Designing a nanobody against an archaeal RelE/StbE toxin

The target is an archaeal addiction module toxin of the RelE/StbE family.

Target sequence: MSFDIVLTAESEKFIKKCDKQIRNRIIKSLRKLEKEPESGKPLTSILTGLWSLRIGGYRAIYQIKNSELIVVVIKIGHRKNVY

Starting nanobody, numbered sequentially like the target: QVQLVQSGGGLVQAGGSLRLSCAASVRDSSIIKWGWYRQAPGKQRELVADIWRGGLAFYADSGKGRFTISRDNAKNTVYLQMNRLKPEDTAVYYCHALVDGPNFQFAWGQGTQVTVSS

Here is the predicted structure of the unmutated complex.
């Protein structure tokens, strides 16, 4: 089953500001979620229902919407700042 | 209900260029992501390029550096500019759109044949 990746305005803006090499790495990592949306870490506590994917020095926070077959990438940032 | 109508394509000699077009029945502002895919005989359909609402583009390795995806908001149209075509680019090309709404919808174009002769 294949999912589509939806980027929020904030996530897209973050990726666009990255160097081309880093941008490509982030997008390739996110595309793995198209086939394996549960390959990240499920978050807990007040963030229950969200997921985290580590991408080198970066981290993406995302939500899986199974009924719509989409992965919404809510936020991307440097690991220190993304929470 | 979203309809995607493709144009462009055809036969071209290796080294040549083609521009594919895909027009939507909905406004471009409703489209979260446009994509171009291709399918060669005996192969699975594969991504060629995507472009998100904010203009962020991604290219698969096969066409990287030779292909450019772009969108025209006023015409509700996505383009794929293909330069320095190779016989290996021969395939049926499909446009794809993910459309915003109460339930996300997606649509595929009818496909267009691109044939690159050596």
């Amino acid at each position: 089953m294949s999912f589509d990746i939806v980027l929020t305005a904030e996530s897209e803006k973050f990726i666009k500001k990255c160097d081309k090499q880093i941008r490509n790495r982030i997008i390739k990592s996110l595309r793995k979620l198209e086939k394996e949306p549960e390959s990240g870490k499920p978050l807990t506590s007040i963030l229950t229902g969200l997921w985290s994917l580590r991408i080198g020095g970066y981290r993406a926070i995302y939500q899986i919407k199974n009924s719509e077959l989409i992965v919404v990438v809510i936020k991307i940032g440097h690991r220190k700042n993304v929470y | 209900q979203v309809q995607l109508v493709q144009s462009g394509g055809g036969l071209v000699q290796a080294g040549g260029s083609l521009r594919l077009s895909c027009a939507a029945s909905v406004r471009d502002s409703s489209i979260i992501k446009w994509g171009w895919y291709r399918q060669a005989p005996g192969k699975q359909r594969e991504l060629v390029a995507d472009i998100w609402r904010g203009g962020l583009a991604f290219y698969a390795d096969s066409g990287k550096g030779r292909f450019t995806i772009s969108r025209d908001n006023a015409k509700n149209t996505v383009y794929l500019q293909m330069n320095r075509l190779k016989p290996e680019d021969t395939a049926v090309y499909y446009c794809h759109a993910l459309v915003d709404g109460p339930n996300f919808q997606f649509a595929w174009g009818q496909g267009t044949q691109v044939t690159v002769s050596s």

All structures and effects on binding here are computed predictions, not measurements.

Do G55L in CDR2 and F104N in CDR3 damage binding?

Result: They do; predicted binding suffers greatly. The starting design's G55 hydrogen-bonds through its backbone to target E12, and its F104 rests against target E68 and I70. The variant has no reliable pose, so crowding at 55 and lost nonpolar surface at 104 are only possible explanations.

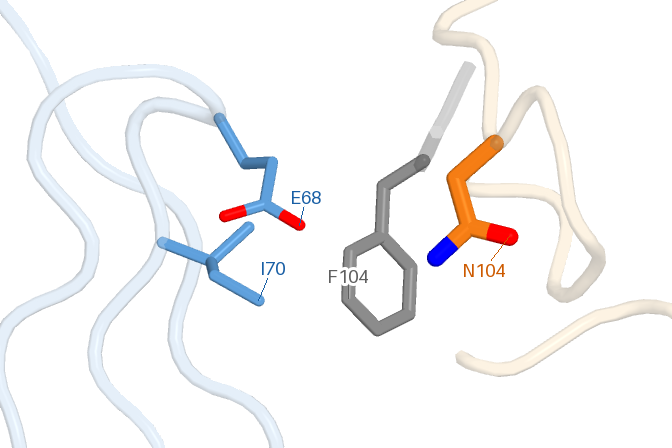
F104N overlaid on the earlier pose near target E68 and I70, with the old side chain gray, the new orange and target residues blue. Throughout, dashed lines are the polar contacts of just the one model drawn; the text counts only contacts that most of the models share.

How does the G54N, F58N, L98M, F104S variant bind compared with the current lead?

Result: Far more weakly, by prediction. No convincing complex emerges. Replacing binder F58, which covers target I27, K28 and R31, and F104 with small polar residues probably sacrifices packing. The binder's G54, whose backbone bonds to target E12 and K16, changes too.

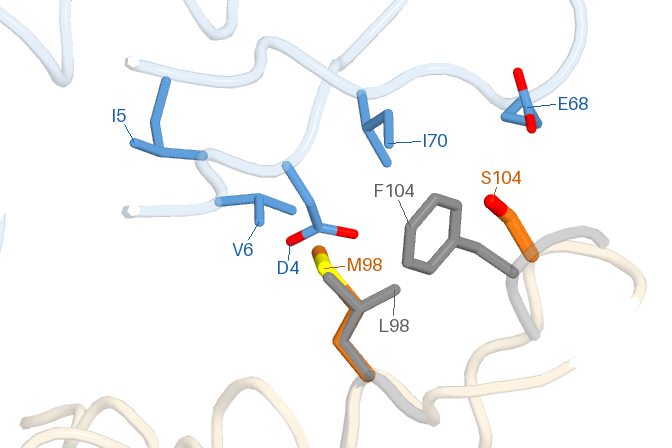
F104S and L98M overlaid on the earlier pose near target D4, V6, E68 and I70.

Can the R53A, F104Y variant out-bind the current lead?

Result: Yes, by a large predicted margin, and it becomes the lead. In CDR2, residue 53 only grazes target E12 either way. Y104 keeps the ring's packing and adds a backbone hydrogen bond to target E68, while binder K33 gains a bond to the backbone of target I5. Either change could be responsible.

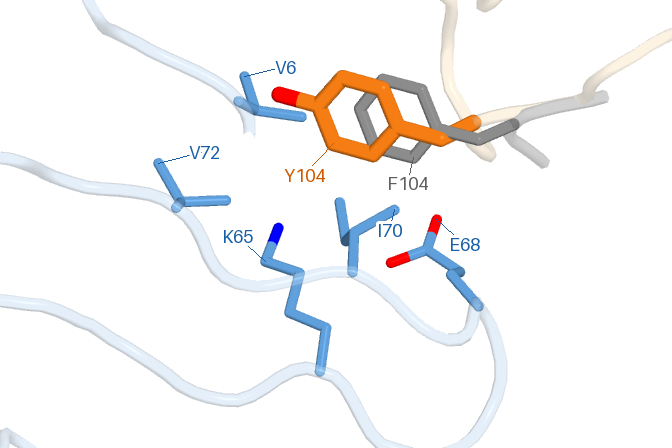
F104Y beside target V6, K65, E68, I70 and V72.

Good or bad for binding: G55M with N103D?

Result: Very bad, as modelled. M55 keeps the backbone bond to target E12, but CDR3's D103 puts a negative charge beside target E68, and binder I32 loses target V6. Repulsion is plausible, as is strain from replacing a flexible glycine.

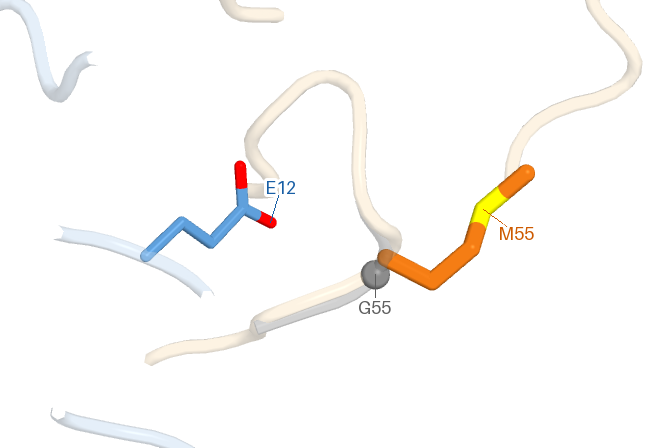
G55M beside target E12.

What happens to binding with I32S, L56I, A57S and Y104F?

Result: Predicted binding decreases. In CDR1, S32 gives up packing on target V6. In CDR2, S57 makes no lasting contact, and I56 loses leucine's backbone bond to target E12 and its reach to R23 and I27, perhaps because it branches closer to the backbone. F104 retains the backbone bond to target E68, so that bond does not require tyrosine's hydroxyl.

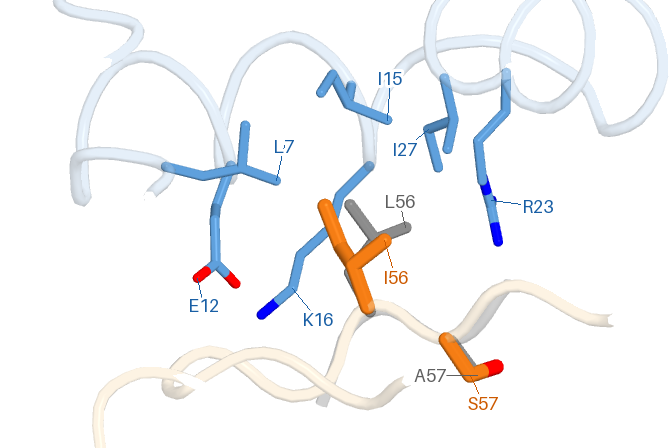
L56I and A57S near target E12, I15, K16, R23 and I27.

Do L98H and Y104M damage binding?

Result: They do; computed binding suffers. In CDR3, H98 hydrogen-bonds to target D4 and reaches V6 and I70. M104, however, loses both the packing on target I70 and the backbone bond to E68. A flexible chain may replace a flat ring poorly here.

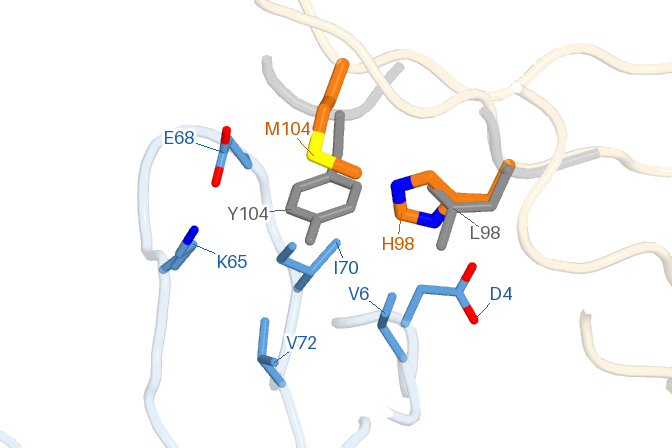
Y104M and L98H near target D4, V6, E68 and I70.

How does the D50T, L98F variant compare with the current lead?

Result: It is predicted to bind far more weakly. F98 extends leucine's contact with target D4 to V6 and I70, but T50 in CDR2 forfeits the salt bridge to target R31. That loss, or the bulk at 98, may outweigh removing a negative charge near target E34.

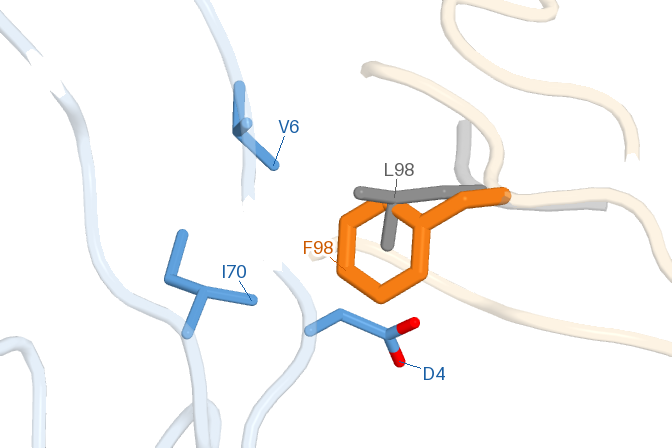
L98F beside target D4, V6 and I70.

Can the A53S, G55L, F58K, Y104N variant out-bind the current lead?

Result: No, it is expected to fall far short. With no dependable pose, its contacts are unknown. It removes two interface rings and the glycine at 55, and lysine at 58 would presumably face the positive K28 and R31 of the target.

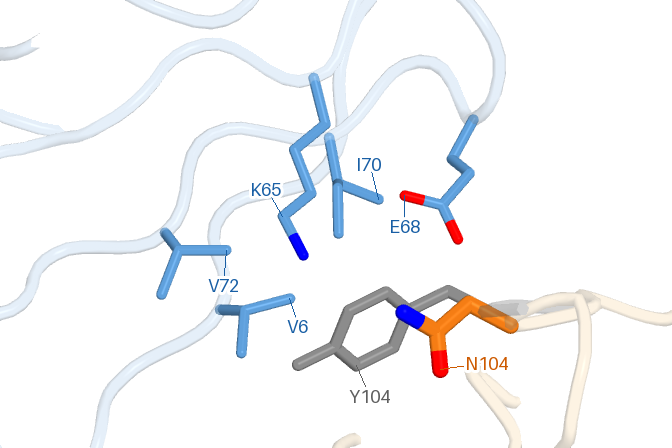
Y104N overlaid on the earlier pose near target V6, K65, E68, I70 and V72.

Good or bad for binding: W52F, F58Y, N103I and F106A?

Result: Good, by prediction, and this design takes the lead. In CDR2, F52 still packs on target L7, though without tryptophan's bond to the I5 backbone, and Y58 preserves the contacts with target I27, K28 and R31. In CDR3, I103 settles against target E68 as Y104 loses its packing there, and A106 brushes target D4. Binder L98 also reaches target I70. Better overall packing may explain the gain, but no change is isolated.

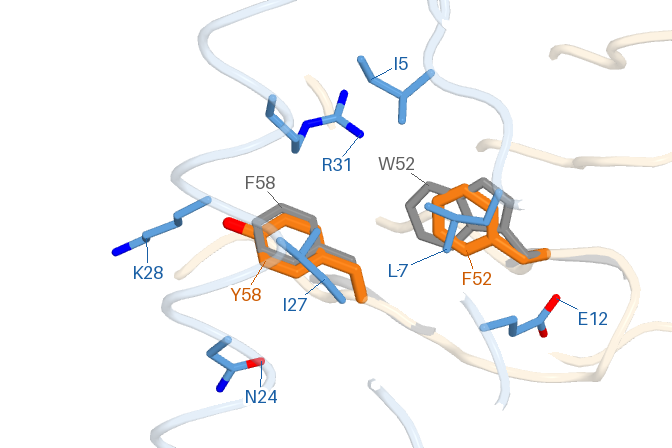
F58Y and W52F near target I5, L7, I27, K28 and R31.

What happens to binding with F52R and L98I?

Result: Predicted binding drops sharply. No trustworthy pose remains. Charged arginine probably suits target L7 much less than a ring does, although isoleucine could also disturb residue 98's fit against target D4 and I70.

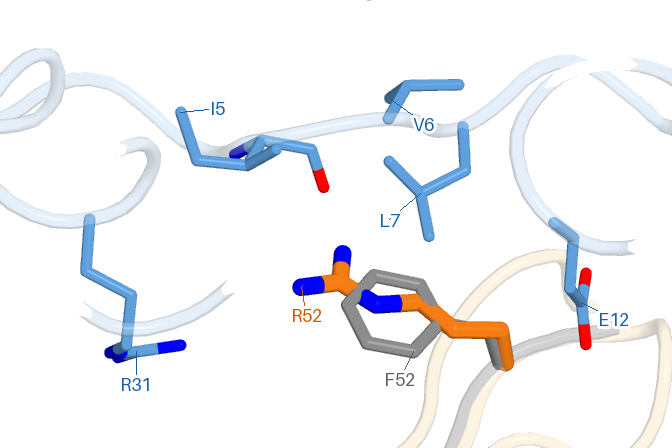
F52R overlaid on the earlier pose near target I5, V6, L7, E12 and R31.

Do L98Y and Y104E damage binding?

Result: They do, severely in the model. Y98 trades target D4 for V6. E104 loses target I70 and the backbone bond to E68, and likely repels that glutamate. Binder I103 loses its packing on it too.

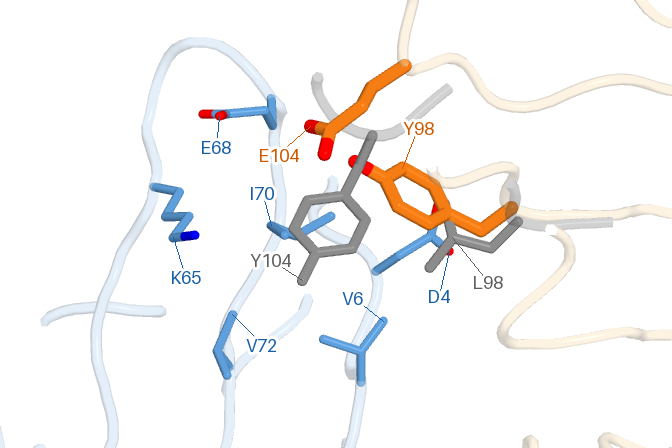
L98Y and Y104E near target D4, V6, E68 and I70.

How does the G55R, Y58R, H96R, I103T variant compare with the current lead?

Result: Its predicted binding is far weaker. R58 and CDR3's R96 form salt bridges with target E34 and D4, respectively. But R58 abandons target I27 and K28 and sits near the like-charged R31, R55 loses the bond to target E12, and T103 scarcely reaches target E68. The new charge pairs apparently cannot repay these losses.

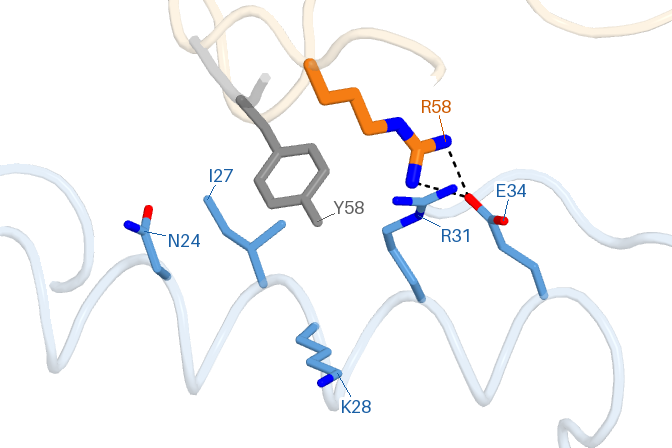
Y58R beside target I27, K28, R31 and E34.

Can the D28N, L98V variant out-bind the current lead?

Result: Yes, it is predicted to, and it becomes the lead. CDR1's residue 28 has no stable target contact before or after. V98 keeps target D4 and exchanges I70 for V6. Binder H96 now packs against and hydrogen-bonds to target D4, and Y104 regains packing on target E68, although framework D61 loses its salt bridge to target K28. The smaller valine may let its neighbours settle closer, but D28N could contribute indirectly.

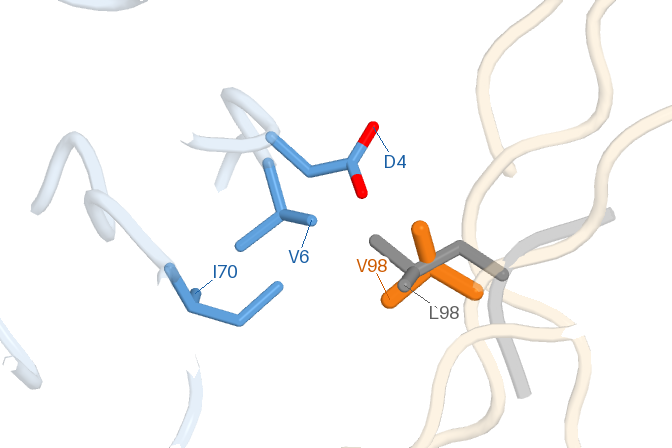
L98V beside target D4, V6 and I70.

Good or bad for binding: I32V with I103N?

Result: Neither; predicted binding is about the same, and the current lead stays. V32 still touches target V6 and N103 still touches target E68, suggesting some latitude at both positions.

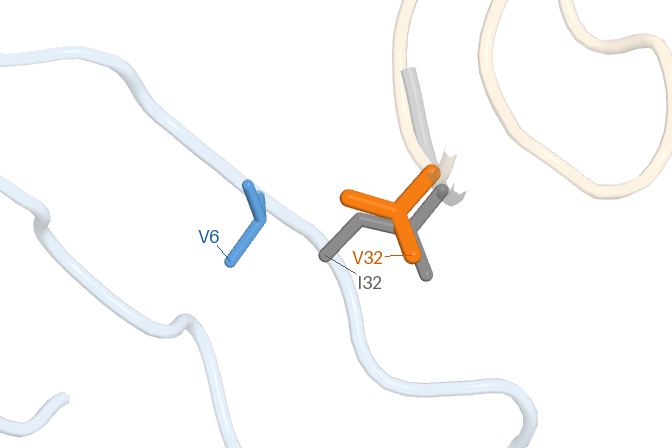
I32V beside target V6.

What happens to binding with I32V, F52V, V98T and Y104A?

Result: Computed binding falls steeply. No credible pose is found. I32V was tolerated in the previous design, so suspicion falls on the polar T98 and the two lost rings: F52 against target L7, and Y104 across target V6, K65, E68, I70 and V72.

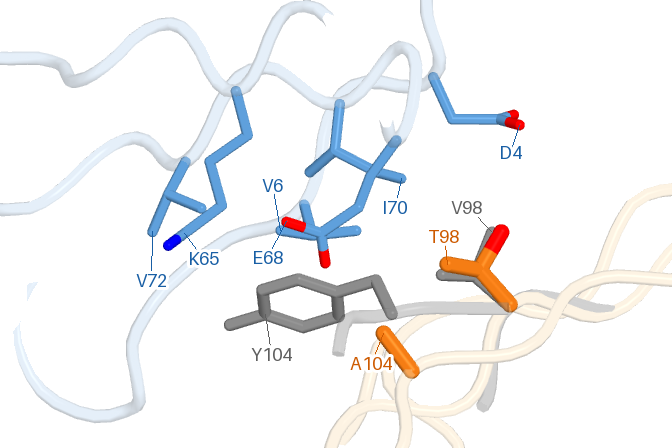
Y104A and V98T overlaid on the earlier pose near target D4, V6, K65, E68, I70 and V72.

Do L56F and Y104W damage binding?

Result: They do; predicted binding suffers greatly. F56 keeps leucine's contacts and adds target R23. W104 retains most of tyrosine's packing but loses target E68, including the backbone bond. The larger rings may fit awkwardly, though the contacts do not fully explain so large a drop.

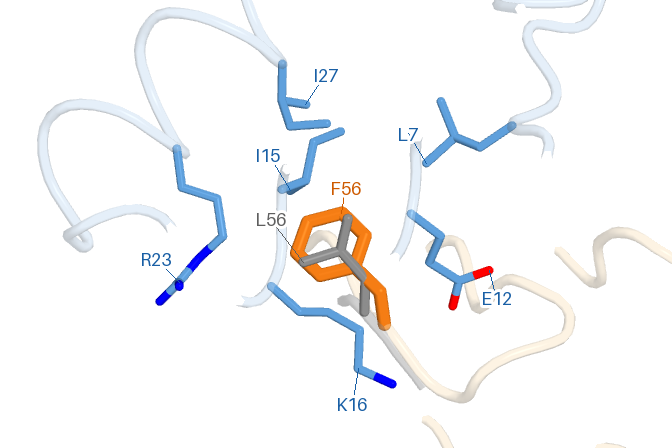
L56F beside target E12, I15, K16, R23 and I27.

The best design carries D28N, W52F, R53A, F58Y, L98V, N103I, F104Y and F106A, and is predicted to bind far better than the start.

Final sequence: QVQLVQSGGGLVQAGGSLRLSCAASVRNSSIIKWGWYRQAPGKQRELVADIFAGGLAYYADSGKGRFTISRDNAKNTVYLQMNRLKPEDTAVYYCHAVVDGPIYQAAWGQGTQVTVSS

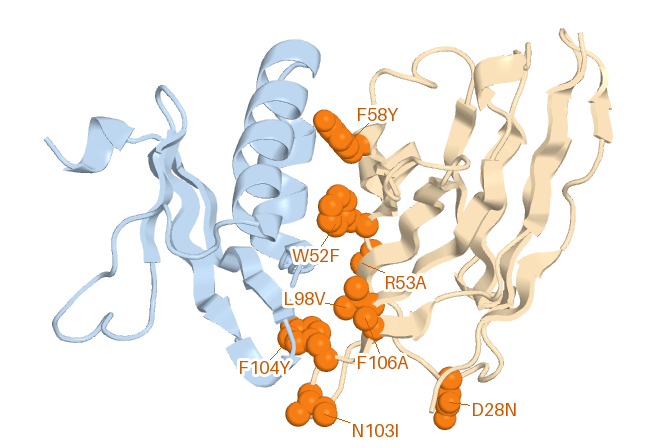
The final complex, with the target pale blue, the binder pale orange and changed side chains as orange spheres.

What does this target want? Along its strands, the predictions favor tyrosine at binder position 104, covering target V6, K65, I70 and V72 and bonding through its backbone to E68. They favor a compact valine at 98, with binder K33 and H96 engaging target D4, a nonpolar side chain at 32 against target V6, and a ring at 52 against target L7.

Along the target's helices, they favor binder G54, G55 and L56, whose backbones bond to target E12, with the leucine also packing on I15, K16 and I27. They also favor an aromatic residue at 58 over target I27 and R31, and aspartate at 50 paired with that arginine.

Because changes always came in groups, individual preferences are inferred. The predictions argue against replacing G55, placing acids at 103 or 104 near target E68, putting positive charges at 52 or 58, and exchanging the interface rings for small side chains. Extra bulk at 56, 98 or 104 also accompanies weaker predicted binding in the designs with F56, aromatic 98 or W104, even where it adds contacts.